The target is an ESAT-6-like protein.

Target sequence: MSIISVDTELLQLKSANVKATVDRISTDVQAMKRGLDELQGTWRGSAATNFQGLITEWTITQGKVEAALASINTALASAAATYAQAEQGNTQRFS

Starting binder: SAKEVAKVIKSQALSDLDKYEKFLSLISDDDDGKPPGRELAKQAKKTIPTVKELKKQINELFR

Modelled complex:
Amino acid sequence: MSIISVDTELLQLKSANVKATVDRISTDVQAMKRGLDELQGTWRGSAATNFQGLITEWTITQGKVEAALASINTALASAAATYAQAEQGNTQRFS
Amino acid sequence: SAKEVAKVIKSQALSDLDKYEKFLSLISDDDDGKPPGRELAKQAKKTIPTVKELKKQINELFR
């Protein structure tokens, strides 16, 4: 097994773990948003105002991380396909 | 390059996650013991470790 193939599998695993953790945070943020929506009629002041900004910032951050993960997965898929094509040719010569 | 774009996104994501962690800590500390605020503090306390884990995973992935 080549170093490139091992690194690809490790990066895919780490990328999947990041995605799973982002999904967990997104779920918790949505639950918190629902709780704060229930409080907005009774919870006032700078904390309520600041939370609207933080939900917006989290949505932007989630998009940035998901875009980075998509770019990583695309690059990994392209590298794996190119390497598999090279290995397939070499394997036929050596088989 | 995709690696340079990933570094910029890493830095921006870590900065935003630091802001979220600070906000979650404020919510967690502002627990008034009543059901709406108590539930919000509970969710914040649950989320803080997950944000810390995400920061570690991002640092390891985009080194």

Nothing here was measured: all structures and all effects on binding are a model's predictions.

## Round 1: D16N

D16N leaves the modelled interaction about as strong as before. In the binder's first helix, D16 forms a hydrogen bond with target T61 and a salt bridge with target K64. Asparagine, similar in size but uncharged, loses both, though it still rests against T61. These polar links appear to add little, and the starting design remains the baseline.

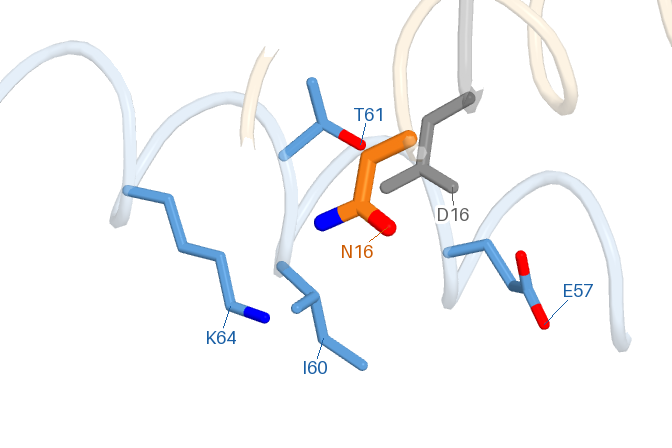
D16N beside target E57, I60, T61 and K64, with the old side chain gray, the new one orange and target residues blue. In every panel, a dashed line is a polar contact in that particular model; the description keeps to bonds found in a majority of the models.

## Round 2: L17H + L54M

With L17H + L54M, the modelled interaction gets weaker. Binder L17, in the first helix, lies against target W58, while binder L54, in the second, nestles among target V18, T21, V22 and I25. The variant cannot be placed reliably on the target. Polar histidine or flexible methionine could disturb these largely nonpolar contacts, but their effects cannot be separated. Both leucines stay.

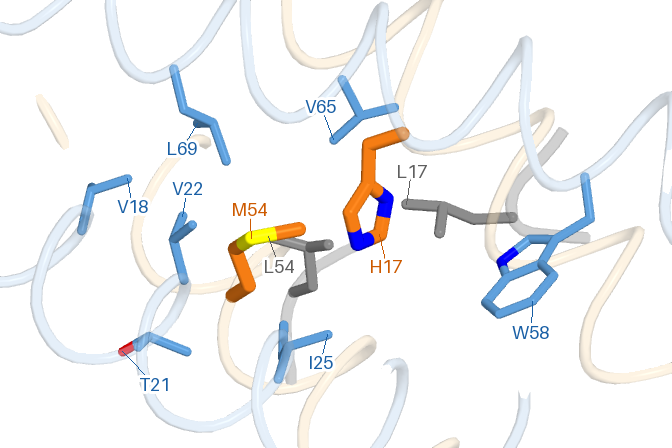
L17H + L54M, shown with target V18, T21, V22, I25, W58, V65 and L69.

## Round 3: Q12L

Q12L makes no appreciable difference to the modelled interaction. Glutamine at this first-helix position touches and hydrogen-bonds to target K64. Leucine cannot form that bond and finds no lasting partner, so this link to K64 also seems dispensable. The baseline is unchanged.

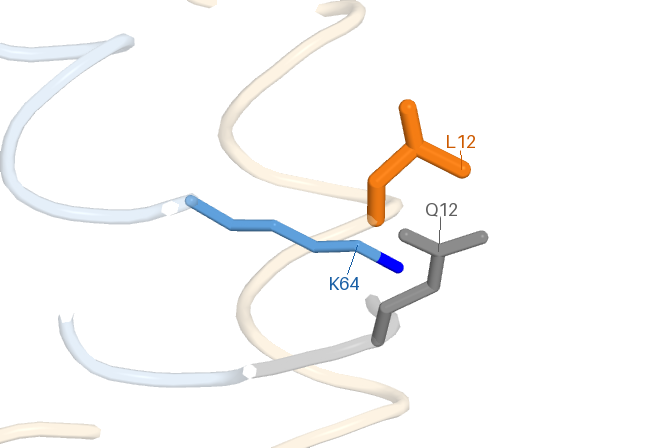
Q12L next to target K64.

## Round 4: Q43G

The modelled interaction becomes much stronger with Q43G. In the second helix, Q43 presses against target A31 and M32, whereas glycine only grazes M32. Contacts rearrange elsewhere: binder L17 trades target W58 for T61, binder I27 reaches target L54, and binder L40 reaches target A47. Binder F23 and L24 lose target F51 and M32, respectively.

Glycine usually destabilizes a helix, but here removing the side chain may let the binder settle more comfortably against the target. This design becomes the baseline.

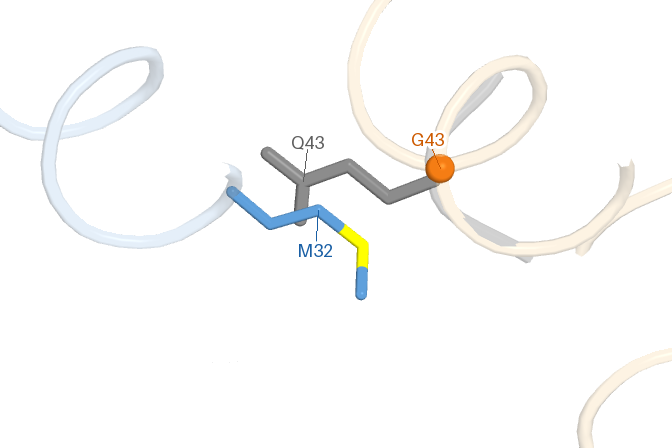
Q43G near target M32, with the old binder laid onto the new pose.

## Round 5: L61Y

L61Y makes the modelled interaction much weaker. Binder L61, just beyond the second helix, touches target L11, K14 and I72. Tyrosine keeps these, adds target S15 and L69, and hydrogen-bonds to the backbone of L11. The added contacts do not explain the loss, although accommodating a bulky ring and its hydroxyl may carry a cost. Leucine is retained.

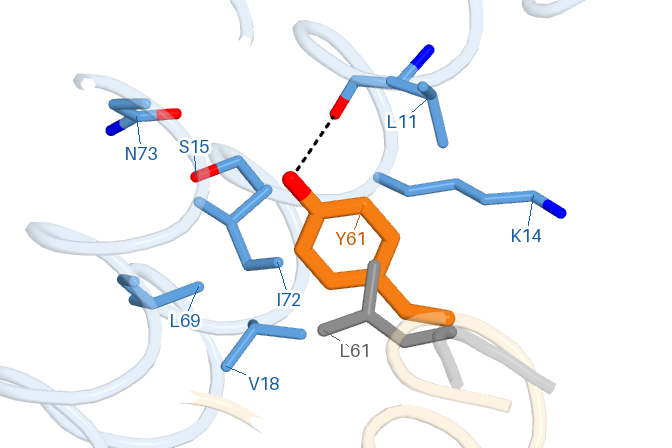
L61Y among target L11, K14, S15, V18, L69, I72 and N73.

## Round 6: E60A

Under E60A, the modelled interaction weakens sharply. This residue ends the second helix, and its backbone hydrogen bond with target K14 survives the swap. Farther away, the salt bridge from binder E53 to target R24 disappears, as does the contact of binder L54 with target W58, while binder A2 gains target A75. The glutamate's charge may help position the helix near K14, but the local contacts do not establish a cause. The baseline keeps E60.

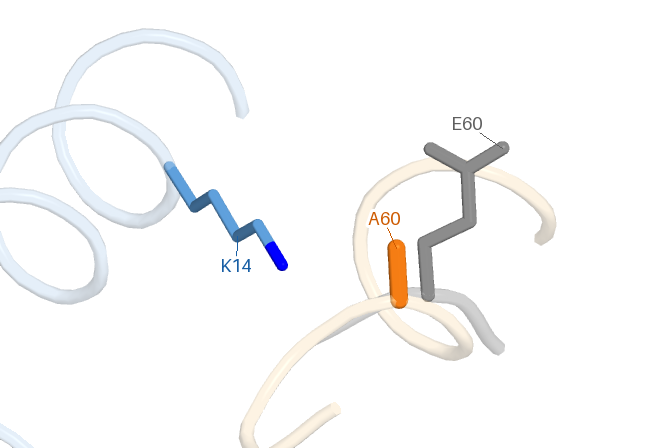
E60A alongside target K14.

## Round 7: T47Y + E53S

T47Y + E53S gives a far weaker modelled interaction. Both sites are in the second helix, where T47 lightly brushes target I25, D28 and M32, and E53 pairs with target R24. The variant has no dependable bound arrangement. Tyrosine may crowd a space suited to threonine, and serine cannot make the salt bridge. Either could matter, and neither is carried forward.

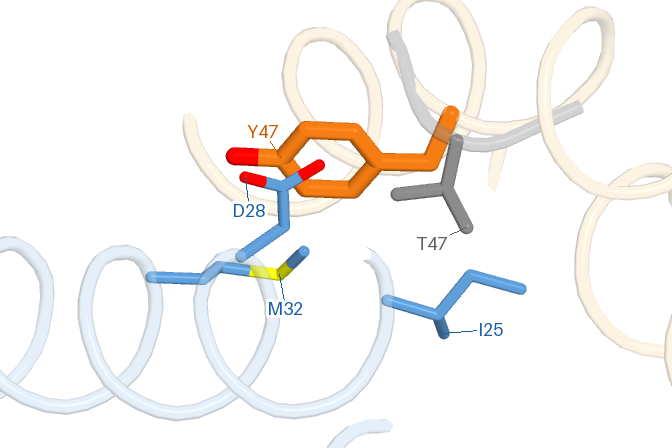
T47Y with target I25, D28 and M32.

## Round 8: Q12W + Q57N

The modelled interaction is much weaker after Q12W + Q57N. Binder Q12 only skims target K64 in this baseline, and tryptophan finds no stable contact. In the second helix, the shorter N57 keeps the glutamine's hydrogen bond to target T21 but leans on target V18 instead of N17.

The tolerance of Q12L might point to the shortening at position 57, but tryptophan is much larger than leucine, so the cause stays open. Both glutamines remain.

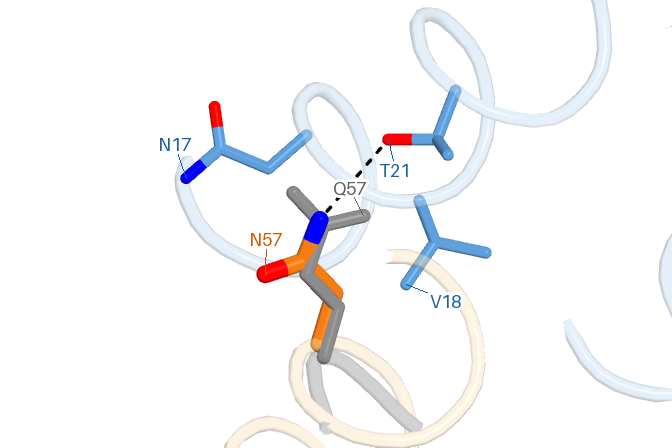
Q57N beside target N17, V18 and T21.

## Round 9: L24R

L24R greatly weakens the modelled interaction. Binder L24, in the first helix, makes a nonpolar contact with target L54, and arginine has no consistent partner. The contacts gained with Q43G also vanish: binder L17, I27 and L40 leave target T61, L54 and A47, respectively, although a few others form. A long, charged side chain probably suits this hydrophobic patch poorly and unsettles the fit around it. The swap is dropped.

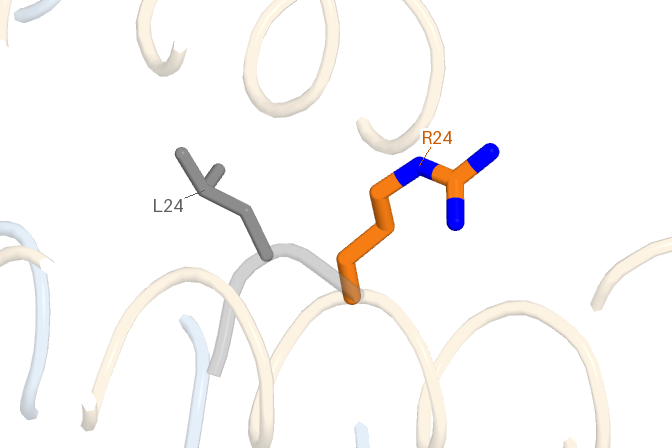
L24R, with the old binder laid onto the new pose and no target residue close enough to draw.

## Round 10: L17R + E39I

With L17R + E39I, the modelled interaction again becomes much weaker. Binder L17 lies against target T61, a contact that arginine fails to hold. In the second helix, E39 just reaches target L36 and L39, while isoleucine sits against target G35. Binder I27, L40 and L54 also lose contacts.

Both variants with a polar residue at position 17 fare worse, which is consistent with a preference for a hydrophobic side chain, but each carries a second swap. The baseline stands.

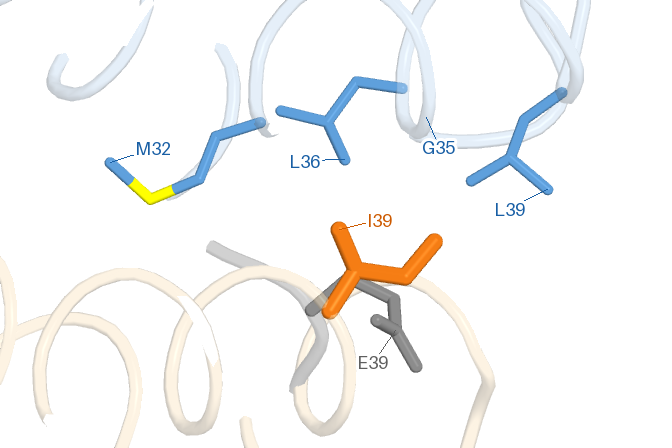
E39I near target M32, G35, L36 and L39.

## Round 11: E53I + L61A

E53I + L61A weakens the modelled interaction. Isoleucine gives up the salt bridge to target R24 and makes only glancing contact with target T21. Alanine at binder position 61 still touches target K14 but is too short to reach L11 and I72. Lost charge pairing and lost hydrophobic contact are both plausible causes, and neither swap is kept.

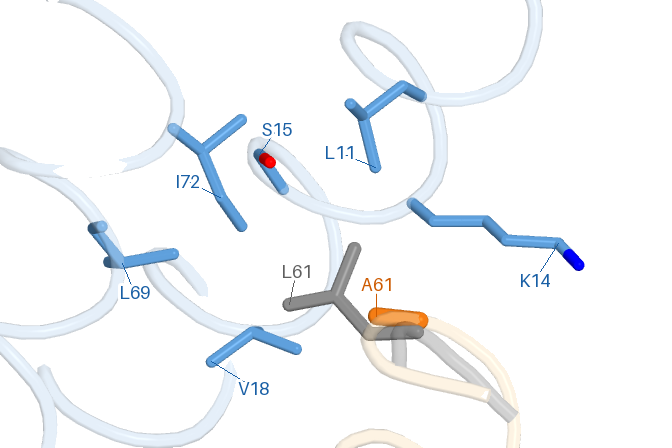
L61A with target L11, K14, S15, V18, L69 and I72.

## Round 12: I9V

The modelled interaction is essentially unchanged by I9V. Early in the first helix, I9 touches target K64 and A68. With the smaller valine, the binder shifts and this position meets target S71 and I72. Binder D16 loses target T61 and K64, while binder A13 gains target I72 and binder Y20 hydrogen-bonds to target W58. The gains and losses seem to balance, and I9 stays in the baseline.

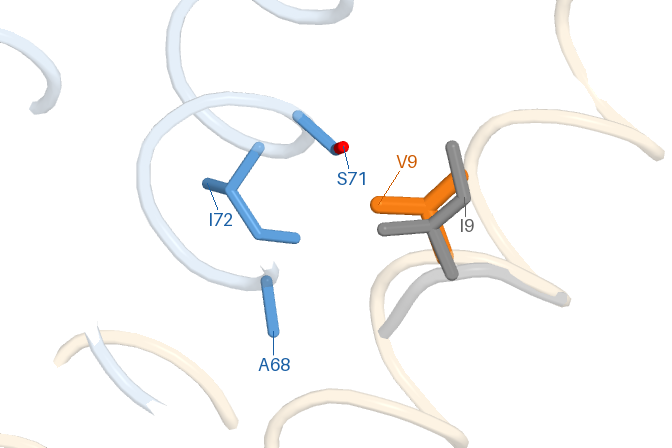
I9V near target A68, S71 and I72, with the old binder laid onto the new pose.

## Round 13: L54H

L54H leaves the modelled interaction far weaker. Binder L54 fills a mostly hydrophobic site formed by target V18, T21, V22, I25 and W58. With histidine there, no convincing complex emerges. A flat, polar ring probably matches neither the shape nor the chemistry of this site. Unlike the paired swap to methionine, this round isolates the position's importance, and leucine is kept.

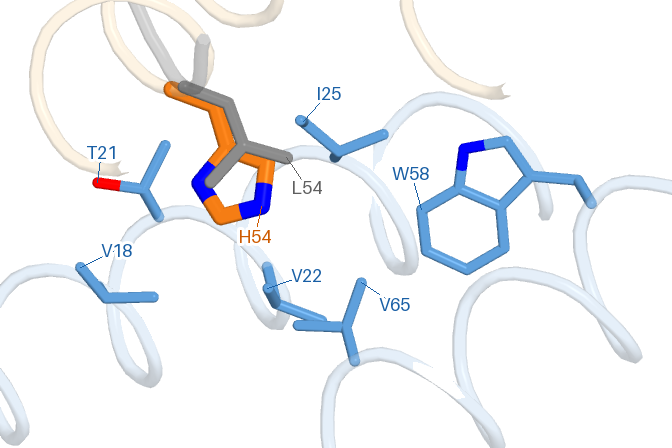
L54H among target V18, T21, V22, I25, W58 and V65.

## Round 14: F62L

F62L strengthens the modelled interaction. Near the binder's C-terminus, phenylalanine and leucine both touch target I72. The new contacts appear along the first helix, where binder A2, A6 and A13 meet target A75, S71 and V65, respectively. Leucine preserves the hydrophobic contact with less bulk, which may let that helix lie closer to the target. F62L joins Q43G in the baseline.

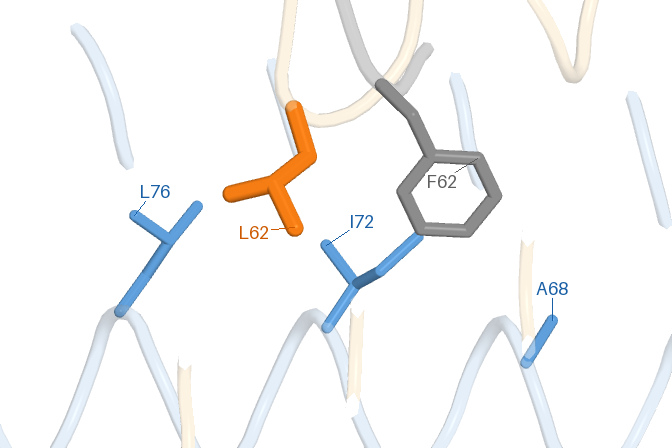
F62L beside target A68, I72 and L76.

## Round 15: L61Y

On this baseline, L61Y makes the modelled interaction much weaker. Tyrosine keeps the leucine's contacts with target K14 and I72 and extends to target L11 and L69. Meanwhile, binder A6, I9 and A13 lose target S71, A67 and K64, respectively. The ring may gain its local contacts at the expense of the first helix's fit. As in round 5, touching more of the target does not help, and L61 stays.

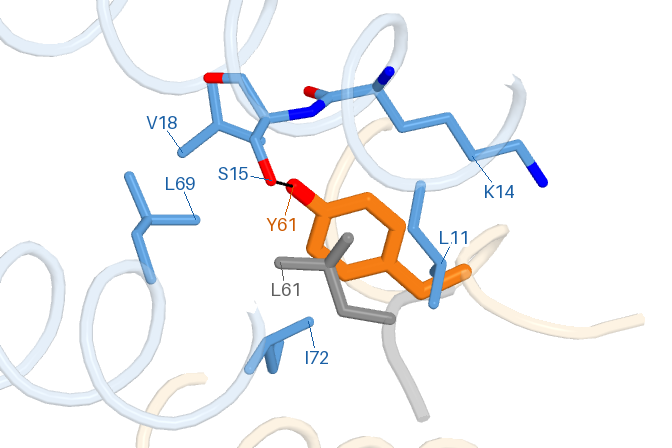
L61Y with target L11, K14, S15, V18, L69 and I72.

## Round 16: D16N + L26K

The modelled interaction gets stronger with D16N + L26K. In this baseline, D16 touches target T61 but has no salt bridge to give up, and asparagine touches both T61 and K64. Binder position 26, later in the first helix, has no persistent target contact as either leucine or lysine, so a charged, water-friendly residue may suit it.

D16N alone was neutral in round 1, but on a different baseline, so neither swap can take sole credit. Both are carried forward.

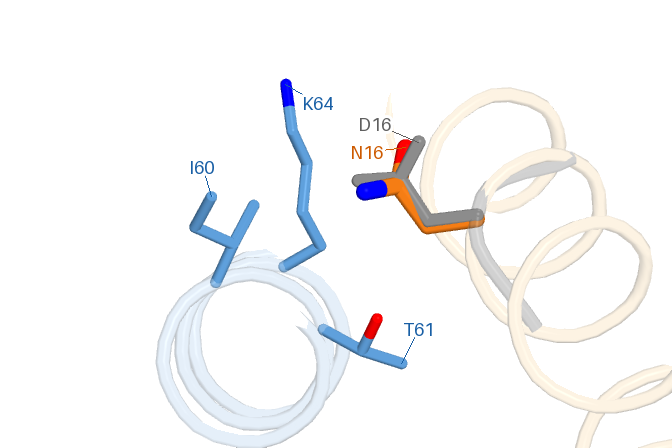
D16N next to target I60, T61 and K64.

## Round 17: A13Q

A13Q makes the modelled interaction far weaker. Alanine in the first helix sits against target K64 and V65, and glutamine touches the same residues. Around it, binder A6 loses target S71, binder I9 trades target A67 for I72, and binder N16 leaves target T61. The longer, polar side chain probably props apart helices that alanine allows to lie close. The baseline keeps A13.

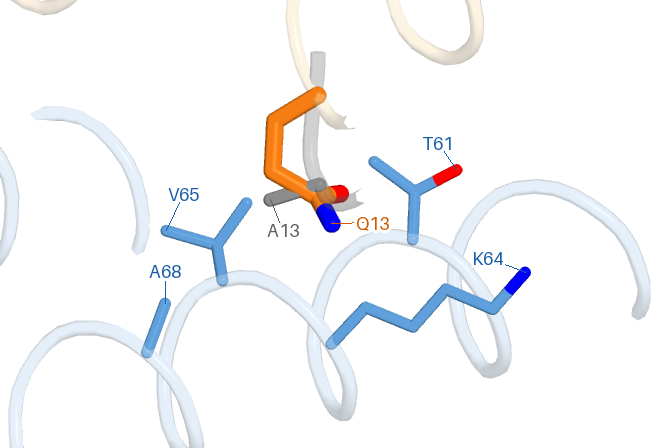
A13Q among target T61, K64, V65 and A68.

## What this target wants from a binder

The best design carries D16N + L26K + Q43G + F62L. Its modelled interaction is much stronger than that of the start, and its interface is predicted with confidence.

Final binder: SAKEVAKVIKSQALSNLDKYEKFLSKISDDDDGKPPGRELAKGAKKTIPTVKELKKQINELLR

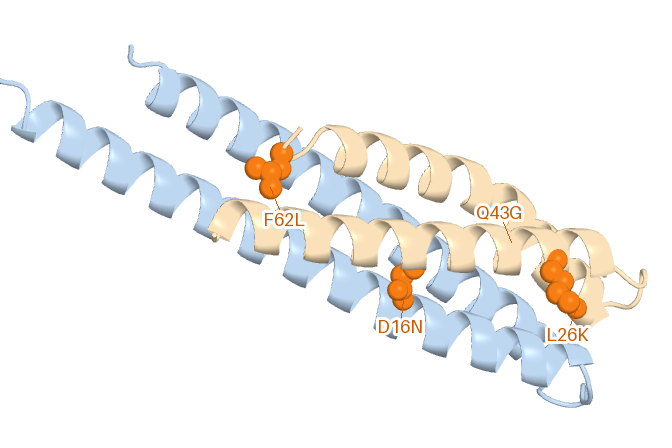
The final complex, with the target pale blue, the binder pale orange and side chains that differ from the start as orange spheres.

The predictions favor moderately sized hydrophobic side chains at the main contacts. Binder L54 lies against target V18, T21, V22 and I25, binder L24 against target L54, and binder L61 and L62 against target I72. Binder L17, facing target T61 and V65, probably belongs in this group, though it was changed only in paired swaps. Binder Y20, F23 and L40 extend the interface but were never varied.

Where the helices approach closely, the predictions favor small residues: glycine at binder position 43 and alanine at 13. Position 9 accepts either isoleucine or valine.

Among polar residues, they favor keeping binder E60, near target K14. The salt bridge from binder E53 to target R24 and the contacts of binder Q57 with target N17 and T21 also look worth preserving, on less direct evidence. The starting polar links from binder positions 12 and 16 to target K64 each appear expendable, and N16 together with K26 is favored.

The swaps to avoid, by these predictions, are histidine at binder position 54, arginine at 24, tyrosine at 61, glutamine at 13 and alanine at 60. Extra local contacts are a poor guide on this target, where a close fit along both binder helices appears to matter more.